# Side-chain swaps in a minibinder against a FadR-family regulator

A valine, ringed by binder side chains, marks this site on the target, a FadR-family DNA-binding transcriptional regulator from Pseudomonadota. It belongs to a mostly helical surface that also holds a cluster of arginines. All structures and binding effects described here are computed, not measured.

Target sequence: MTNDISTDDGAVNPVLSPESGKRSAELAEILQDKIVHGGLAVGESLPSERDLMVQYSVSRATVREALRILGAKGLIEVRRGRRGGSYISAPSSEAISRSLDLFIQGHEVRFSDLLAVREAIEPVAAAQAALYRTKDDIKEISRLLHESNRAINDLQLFSALNLEWHLAIVRASHNPLFLSFMTSIGSMLYSATERDEFDLVTRTVVARSHRRIYEAIAAGDAEAARRRMMRHVTSYSEQLDLKIQEKTPDSHK

Starting binder, 66 residues: MTDALREFRAARERFKRIYFSPDATDEQKRRALRRYLGLGEPVPDDEVQEGLDELDRHVARERRRR

Computed backbone of the complex, before any changes:
Amino acid sequence: MTNDISTDDGAVNPVLSPESGKRSAELAEILQDKIVHGGLAVGESLPSERDLMVQYSVSRATVREALRILGAKGLIEVRRGRRGGSYISAPSSEAISRSLDLFIQGHEVRFSDLLAVREAIEPVAAAQAALYRTKDDIKEISRLLHESNRAINDLQLFSALNLEWHLAIVRASHNPLFLSFMTSIGSMLYSATERDEFDLVTRTVVARSHRRIYEAIAAGDAEAARRRMMRHVTSYSEQLDLKIQEKTPDSHK
Amino acid sequence: MTDALREFRAARERFKRIYFSPDATDEQKRRALRRYLGLGEPVPDDEVQEGLDELDRHVARERRRR
Repeated sequence: MTNDISTDDGAVNPVLSPESGKRSAELAEILQDKIVHGGLAVGESLPSERDLMVQYSVSRATVREALRILGAKGLIEVRRGRRGGSYISAPSSEAISRSLDLFIQGHEVRFSDLLAVREAIEPVAAAQAALYRTKDDIKEISRLLHESNRAINDLQLFSALNLEWHLAIVRASHNPLFLSFMTSIGSMLYSATERDEFDLVTRTVVARSHRRIYEAIAAGDAEAARRRMMRHVTSYSEQLDLKIQEKTPDSHK
Repeated sequence: MTDALREFRAARERFKRIYFSPDATDEQKRRALRRYLGLGEPVPDDEVQEGLDELDRHVARERRRR
């Protein structure tokens, strides 16, 4: 109805004021399609704001909003200064993370759903890390293990290093999809630990479990890495799921 | 909840009770930690002792911070 003529630039039947917001989204989709389907290469700049205004017969505000939308999707990077402009980039795993995080917040995704993803991915990622790790991968996993041990008495720092250690193993698998999914859910999965559940005794034993997984990966023992990671992720997860579901009251709208 | 997860949780809580008990001997602590660490796998004696030594250091550090 009101959008029937939004793609036609004829002088007949100008659209209503809210139509400018729709034109921003439409322009963003047009430019996204050109990026995805091969009209523009990574590292190229988009036409200037003025050129886009002329080419698509839209206001500067419409162009800026469209570029902001593309930037939020990770499809462009805005550079300032003499060689400024909007440059095409590949979406990062952080951009995928942000989108999935919003999906999780907007839906009835249970914590047990997140645990199931962890259990499906992390043991396999540990086995792949044992097969495909580089020396730099091993250095990073070992560094995080040692930093975690030094931080054992600092719950917040240990928890952050725990997340980073798990992500470093996933990174060492060299599977970018595993990394994207685990980056997306990792902060929710590992930062939801209550103080009583992740006490000093538990953190100490977790750190030793991490060392035994690291040893399997460093030795290239894929089966031991898979087995030790599976036991590790299943042993510490389920208590949080039950308590979080019981303690979270339904939101009243 | 599986039987294995129930056994893991029980071993953890038993070790915590024994470790913080003023009456527990070092042998009682080692035995309880071995069970907690080794559900389903043997644990060498030197790993059990390393675990206790590490925990002793961490607890002592925590008490000084308080």

That valine is the target's Val201, and the cluster includes its Arg208, Arg212, Arg227 and Arg231. Each variant is built on the running best and compared with it, beginning with the starting binder.

## L55Y

Binder Leu55, in helix 3, rests against target Val201 and Thr204. What happens when it becomes tyrosine?

Prediction: The swap is predicted to impair binding, so leucine stays. The variant cannot be placed reliably, but a rigid ring may fit poorly in the space leucine fills.

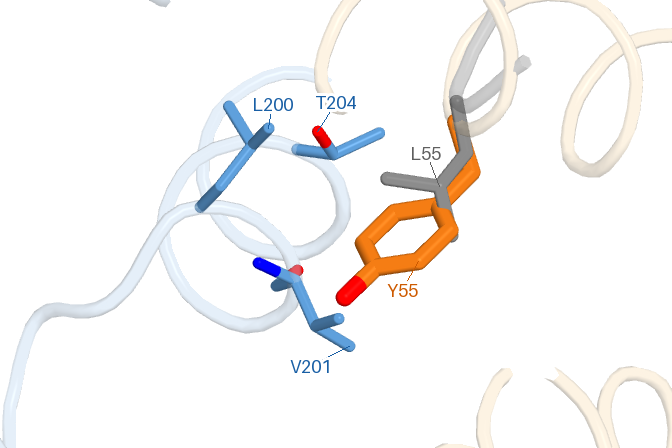
L55Y laid onto the earlier pose, with the old side chain gray, the new one orange, and target Leu200, Val201 and Thr204 blue. These views use one predicted model apiece and draw its polar contacts as dashes; the description keeps to bonds found in a majority of the models.

## E47R

Binder Glu47, in helix 3, forms a salt bridge with target Arg212 and a backbone hydrogen bond to Arg208. How does reversing its charge fare?

Prediction: The variant underperforms in silico and is dropped. Its pose is uncertain, though repulsion from the target's arginines is a likely cause.

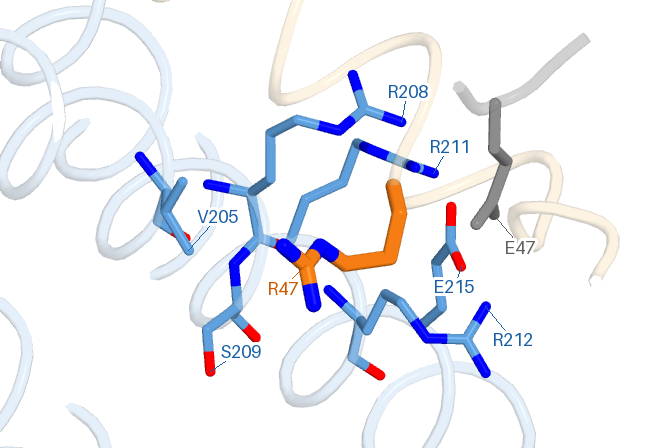
E47R overlaid on the earlier pose, near target Arg208, Arg212 and Glu215.

## K16Y

In helix 1, binder Lys16 pairs with target Asp199 and lies against Val201. What does tyrosine do here?

Prediction: It is predicted to be deleterious, and lysine is kept. No dependable pose emerges. Tyrosine offers nonpolar surface but no positive charge, so the missing salt bridge probably matters.

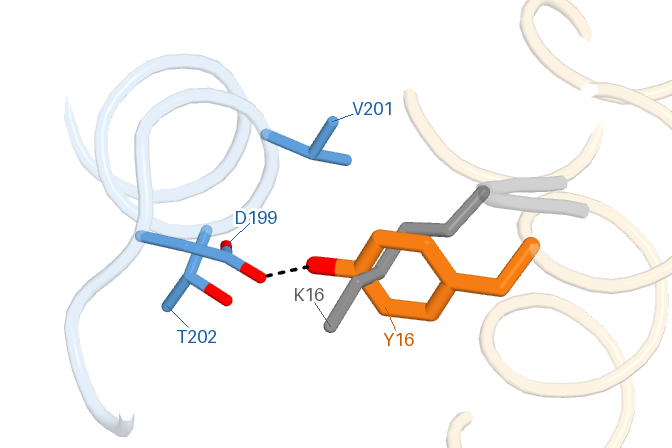
K16Y beside target Asp199, Val201 and Thr202.

## R12Y

Binder Arg12, in helix 1, only grazes target Glu197, Thr202 and Gln239. Does a swap to tyrosine matter?

Prediction: The swap is predicted to be harmful and is discarded. The model gives no trustworthy placement, and the faint original contacts explain little. Arginine may supply longer-range attraction to the target's acidic residues.

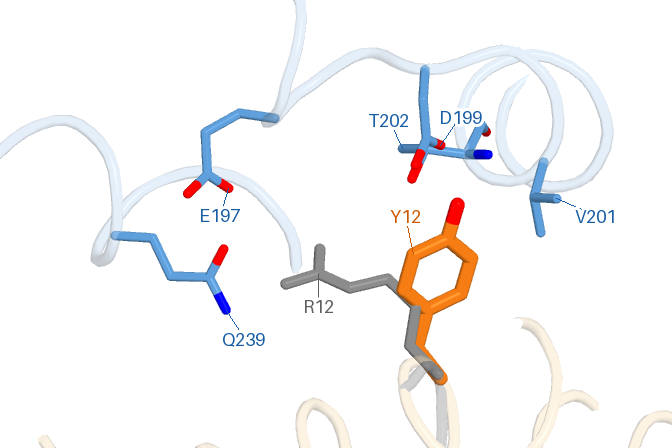
R12Y superposed on the earlier pose, near target Glu197, Asp199, Thr202 and Gln239.

## F8H+L39N

Binder Phe8, in helix 1, sits against target Ser235, while the binder's loop residue Leu39 brushes target Arg231. What follows when they become histidine and asparagine?

Prediction: The pair is predicted to be beneficial, and the variant becomes the running best. His8 keeps the Ser235 contact, and Asn39 lightly touches Arg231 and Ser235. Polar side chains may suit this polar patch better, but neither swap can be credited alone.

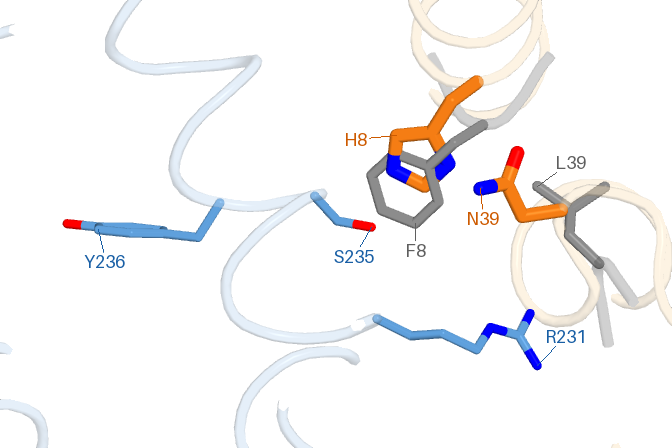
F8H+L39N with target Arg231, Ser235 and Tyr236.

## M1Y

Met1, at the binder's N-terminus, leans on target Leu242. How does tyrosine compare?

Prediction: Tyrosine underperforms in silico, so methionine remains. The new side chain makes no lasting contact with the target, suggesting that some hydrophobic packing is lost without replacement.

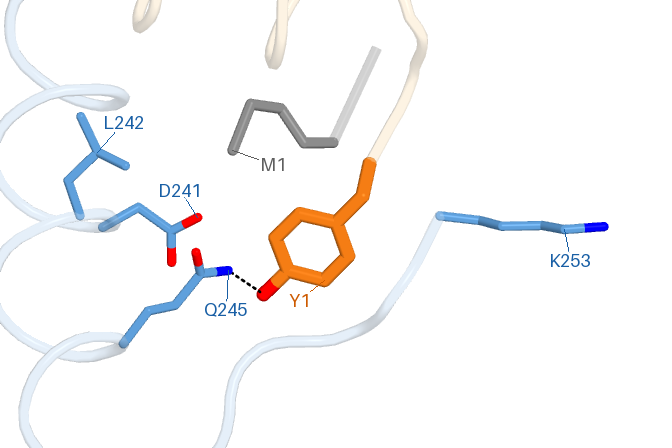
M1Y near target Asp241, Leu242 and Gln245.

## L5Q

Binder Leu5, in helix 1, lies against target Glu238. What is the effect of glutamine?

Prediction: Glutamine is predicted to improve binding and is carried forward. It keeps the contact with Glu238, which binder Met1 now also touches. An amide is plausibly a better neighbor for a charged carboxylate than a hydrocarbon is.

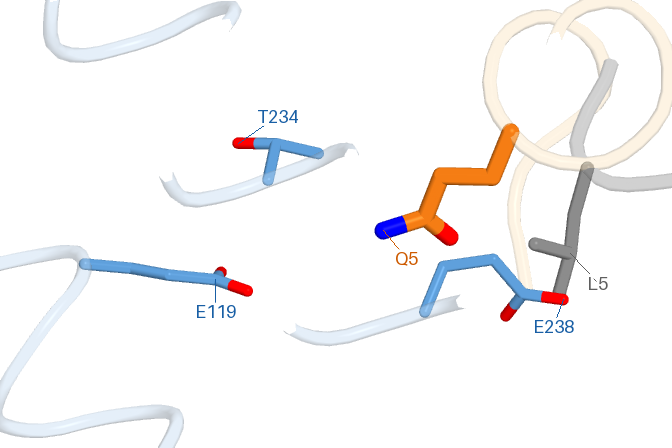
L5Q with target Glu119, Thr234 and Glu238.

## L33F

Binder Leu33, in helix 2, has no consistent contact with the target. What does phenylalanine change?

Prediction: This variant outperforms the running best in silico and replaces it. Phe33 reaches target Val205, and that hydrophobic contact probably helps. Binder Asn39 gains a hydrogen bond to the backbone of target Arg231, and binder Glu41 gains salt bridges to target Arg212 and Arg227. Binder Arg12 and Leu37 lose their packing against target Gln239 and Val205, respectively.

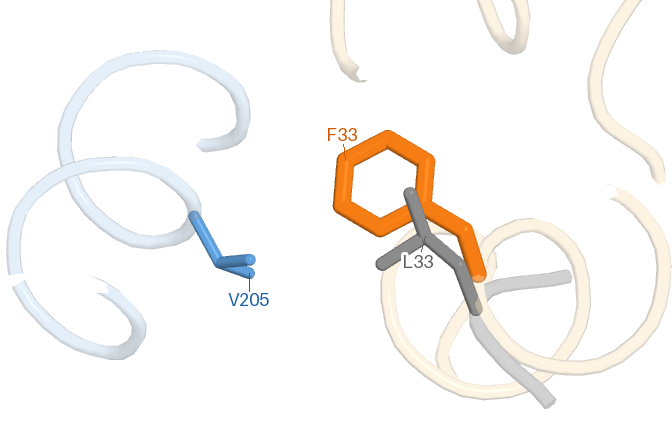
L33F beside target Val205.

## K16T+P42T

Binder Lys16 bridges to target Asp199 and touches Val201, while Pro42, in a binder loop, skims target Arg212. What if both become threonine?

Prediction: Together the swaps are predicted to be deleterious, and neither is kept. Thr16 has only a glancing contact with Val201, and Thr42 has no stable target partner. Binder Arg9 also loses its salt bridge to target Glu238, while binder Arg12 gains a hydrogen bond to target Gln239. Losing the Asp199 pairing would fit K16Y too, though the proline swap may share the blame.

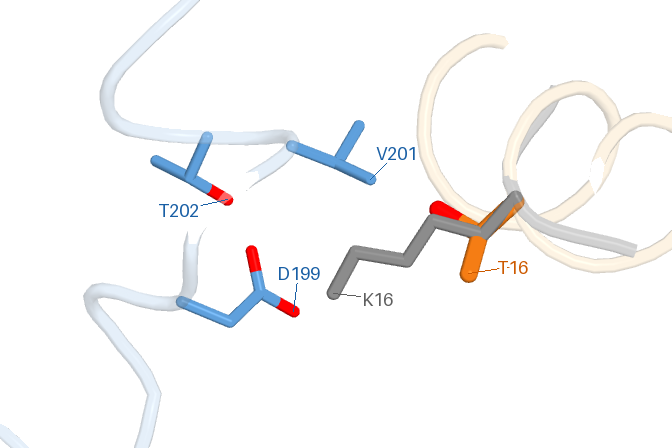
K16T with target Asp199, Val201 and Thr202.

## L55F

Binder Leu55 still contacts target Val201 and Thr204 from helix 3. How does phenylalanine, which lacks tyrosine's hydroxyl, fare?

Prediction: It is predicted to impair binding severely, and leucine stays. Again no reliable pose is found. Both aromatic swaps lose, which points to the ring's bulk or shape more than to the hydroxyl.

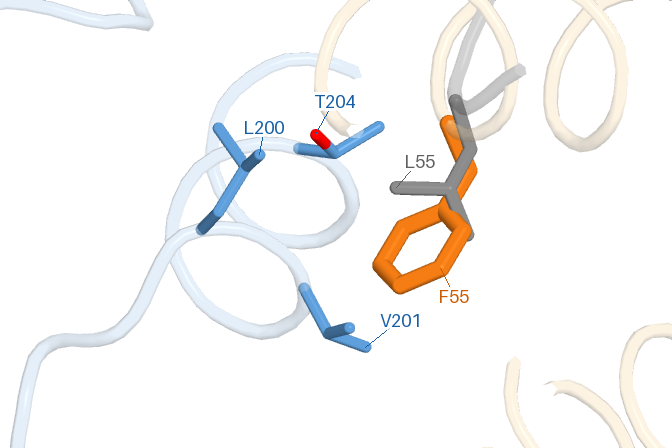
L55F laid onto the earlier pose, beside target Leu200, Val201 and Thr204.

## E41Q

From a binder loop, Glu41 forms salt bridges with target Arg212, Arg227, Arg228 and Arg231. What happens when glutamine removes the charge?

Prediction: The swap is predicted to be neutral, and the running best stands. Gln41 holds no steady contact, while binder Arg12 gains a salt bridge to target Glu238 and binder Leu37 a backbone hydrogen bond to target Arg231. These shifts may compensate, and exposed salt bridges often contribute less than their appearance suggests.

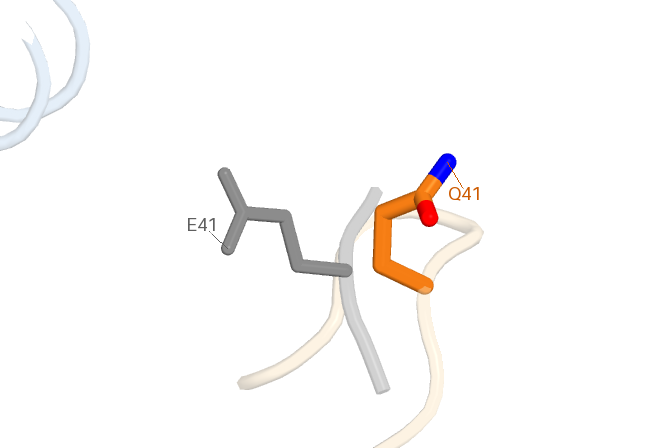
E41Q with the old binder laid onto the new pose, and no target residue near enough to draw.

## M1F

The binder's terminal Met1 now rests on target Glu238. What does phenylalanine do in its place?

Prediction: It is predicted to be harmless but brings no gain, so methionine stays. Phe1 touches target Glu238 and Asp241. Retaining contact may distinguish it from tyrosine, although the two swaps are made in different backgrounds.

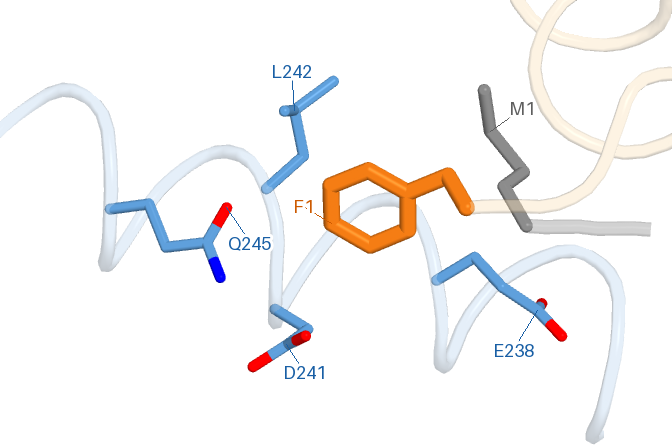
M1F near target Glu238, Asp241 and Leu242.

## R9I

Binder Arg9, in helix 1, pairs with target Glu238 and lies against Leu242. How does isoleucine compare?

Prediction: The change is predicted to be neutral and is not adopted. Ile9 keeps the Leu242 contact without the salt bridge. That bridge may be dispensable, or new packing elsewhere, such as binder Leu55 against target Leu200, may offset its loss.

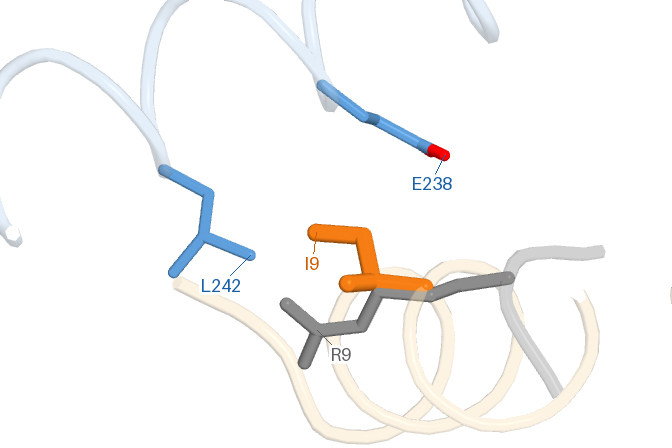
R9I with target Glu238 and Leu242.

## F20K

Binder Phe20, in helix 1, touches target Val201. What follows from a swap to lysine?

Prediction: Lysine is predicted to be helpful and joins the running best. It makes no sustained target contact, so direct interactions do not explain the gain. Binder Lys16 adds a hydrogen bond to target Thr202, while binder Arg61 loses packing against target Asn153. Removing the ring may let helix 1 settle more favorably.

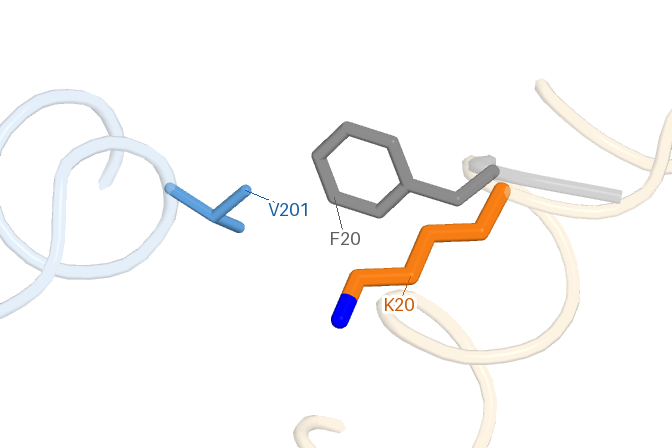
F20K near target Val201.

## E62T

Binder Glu62, in helix 3, hydrogen-bonds to target Asn153 and rests against Leu200. What is the effect of threonine?

Prediction: The variant underperforms in silico by a wide margin and is set aside. Thr62 keeps the Asn153 bond but loses Leu200. Farther away, binder Gln5 and Asn39 lose hydrogen bonds to the target backbone, and binder Glu41 its bridge to target Arg212. Short, β-branched and less suited to helices, threonine may disturb how the whole binder sits.

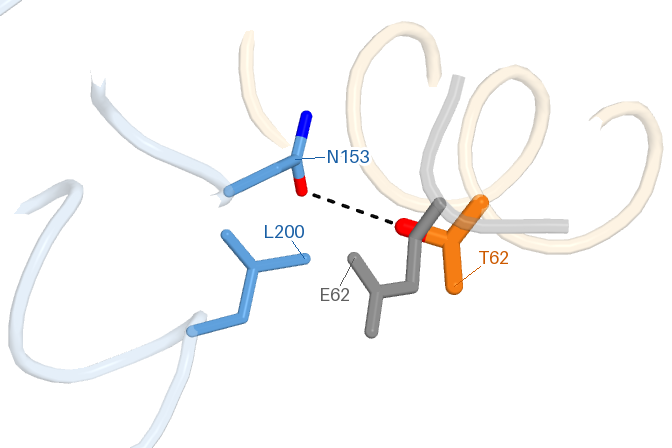
E62T beside target Asn153 and Leu200.

## The overall best

The best design carries L5Q+F8H+F20K+L33F+L39N and far outperforms the starting binder in silico, with a confidently modelled interface.

Final sequence: MTDAQREHRAARERFKRIYKSPDATDEQKRRAFRRYLGNGEPVPDDEVQEGLDELDRHVARERRRR

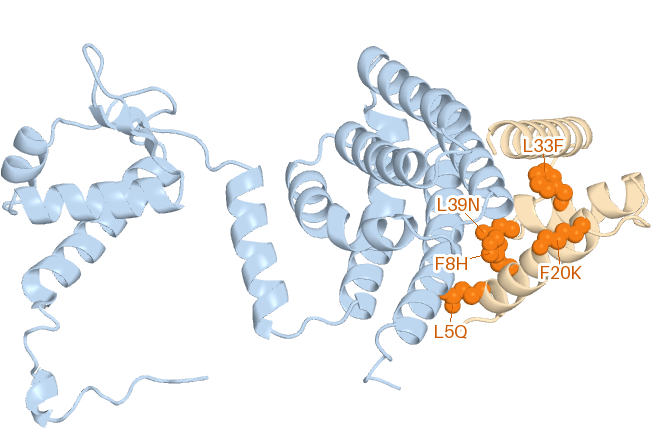
The final complex, with the target pale blue, the binder pale orange, and side chains that differ from the start as orange spheres.

## What this target wants from a binder

The predictions favor well-fitted hydrophobic contacts at the center: binder Leu55 against target Val201 and Thr204, and binder Phe33 against target Val205. Around these, they favor a lysine at binder position 16 to meet target Asp199, and glutamates at 47 and 62 to meet target Arg212 and the Asn153/Leu200 patch. Polar residues suit the target's Arg231 to Glu238 stretch, namely binder Gln5 and, as a pair, His8 and Asn39. At binder position 20, lysine is preferred to phenylalanine.

Binder Phe15, Tyr36 and His58 add modelled packing, and Glu50 and Glu54 pair with target Arg208, but no variant tests them. The charges at binder positions 9 and 41 each appear dispensable.

The predictions argue against aromatic rings at binder position 55, arginine at 47, threonine at 62, and tyrosine at 1, 12 or 16.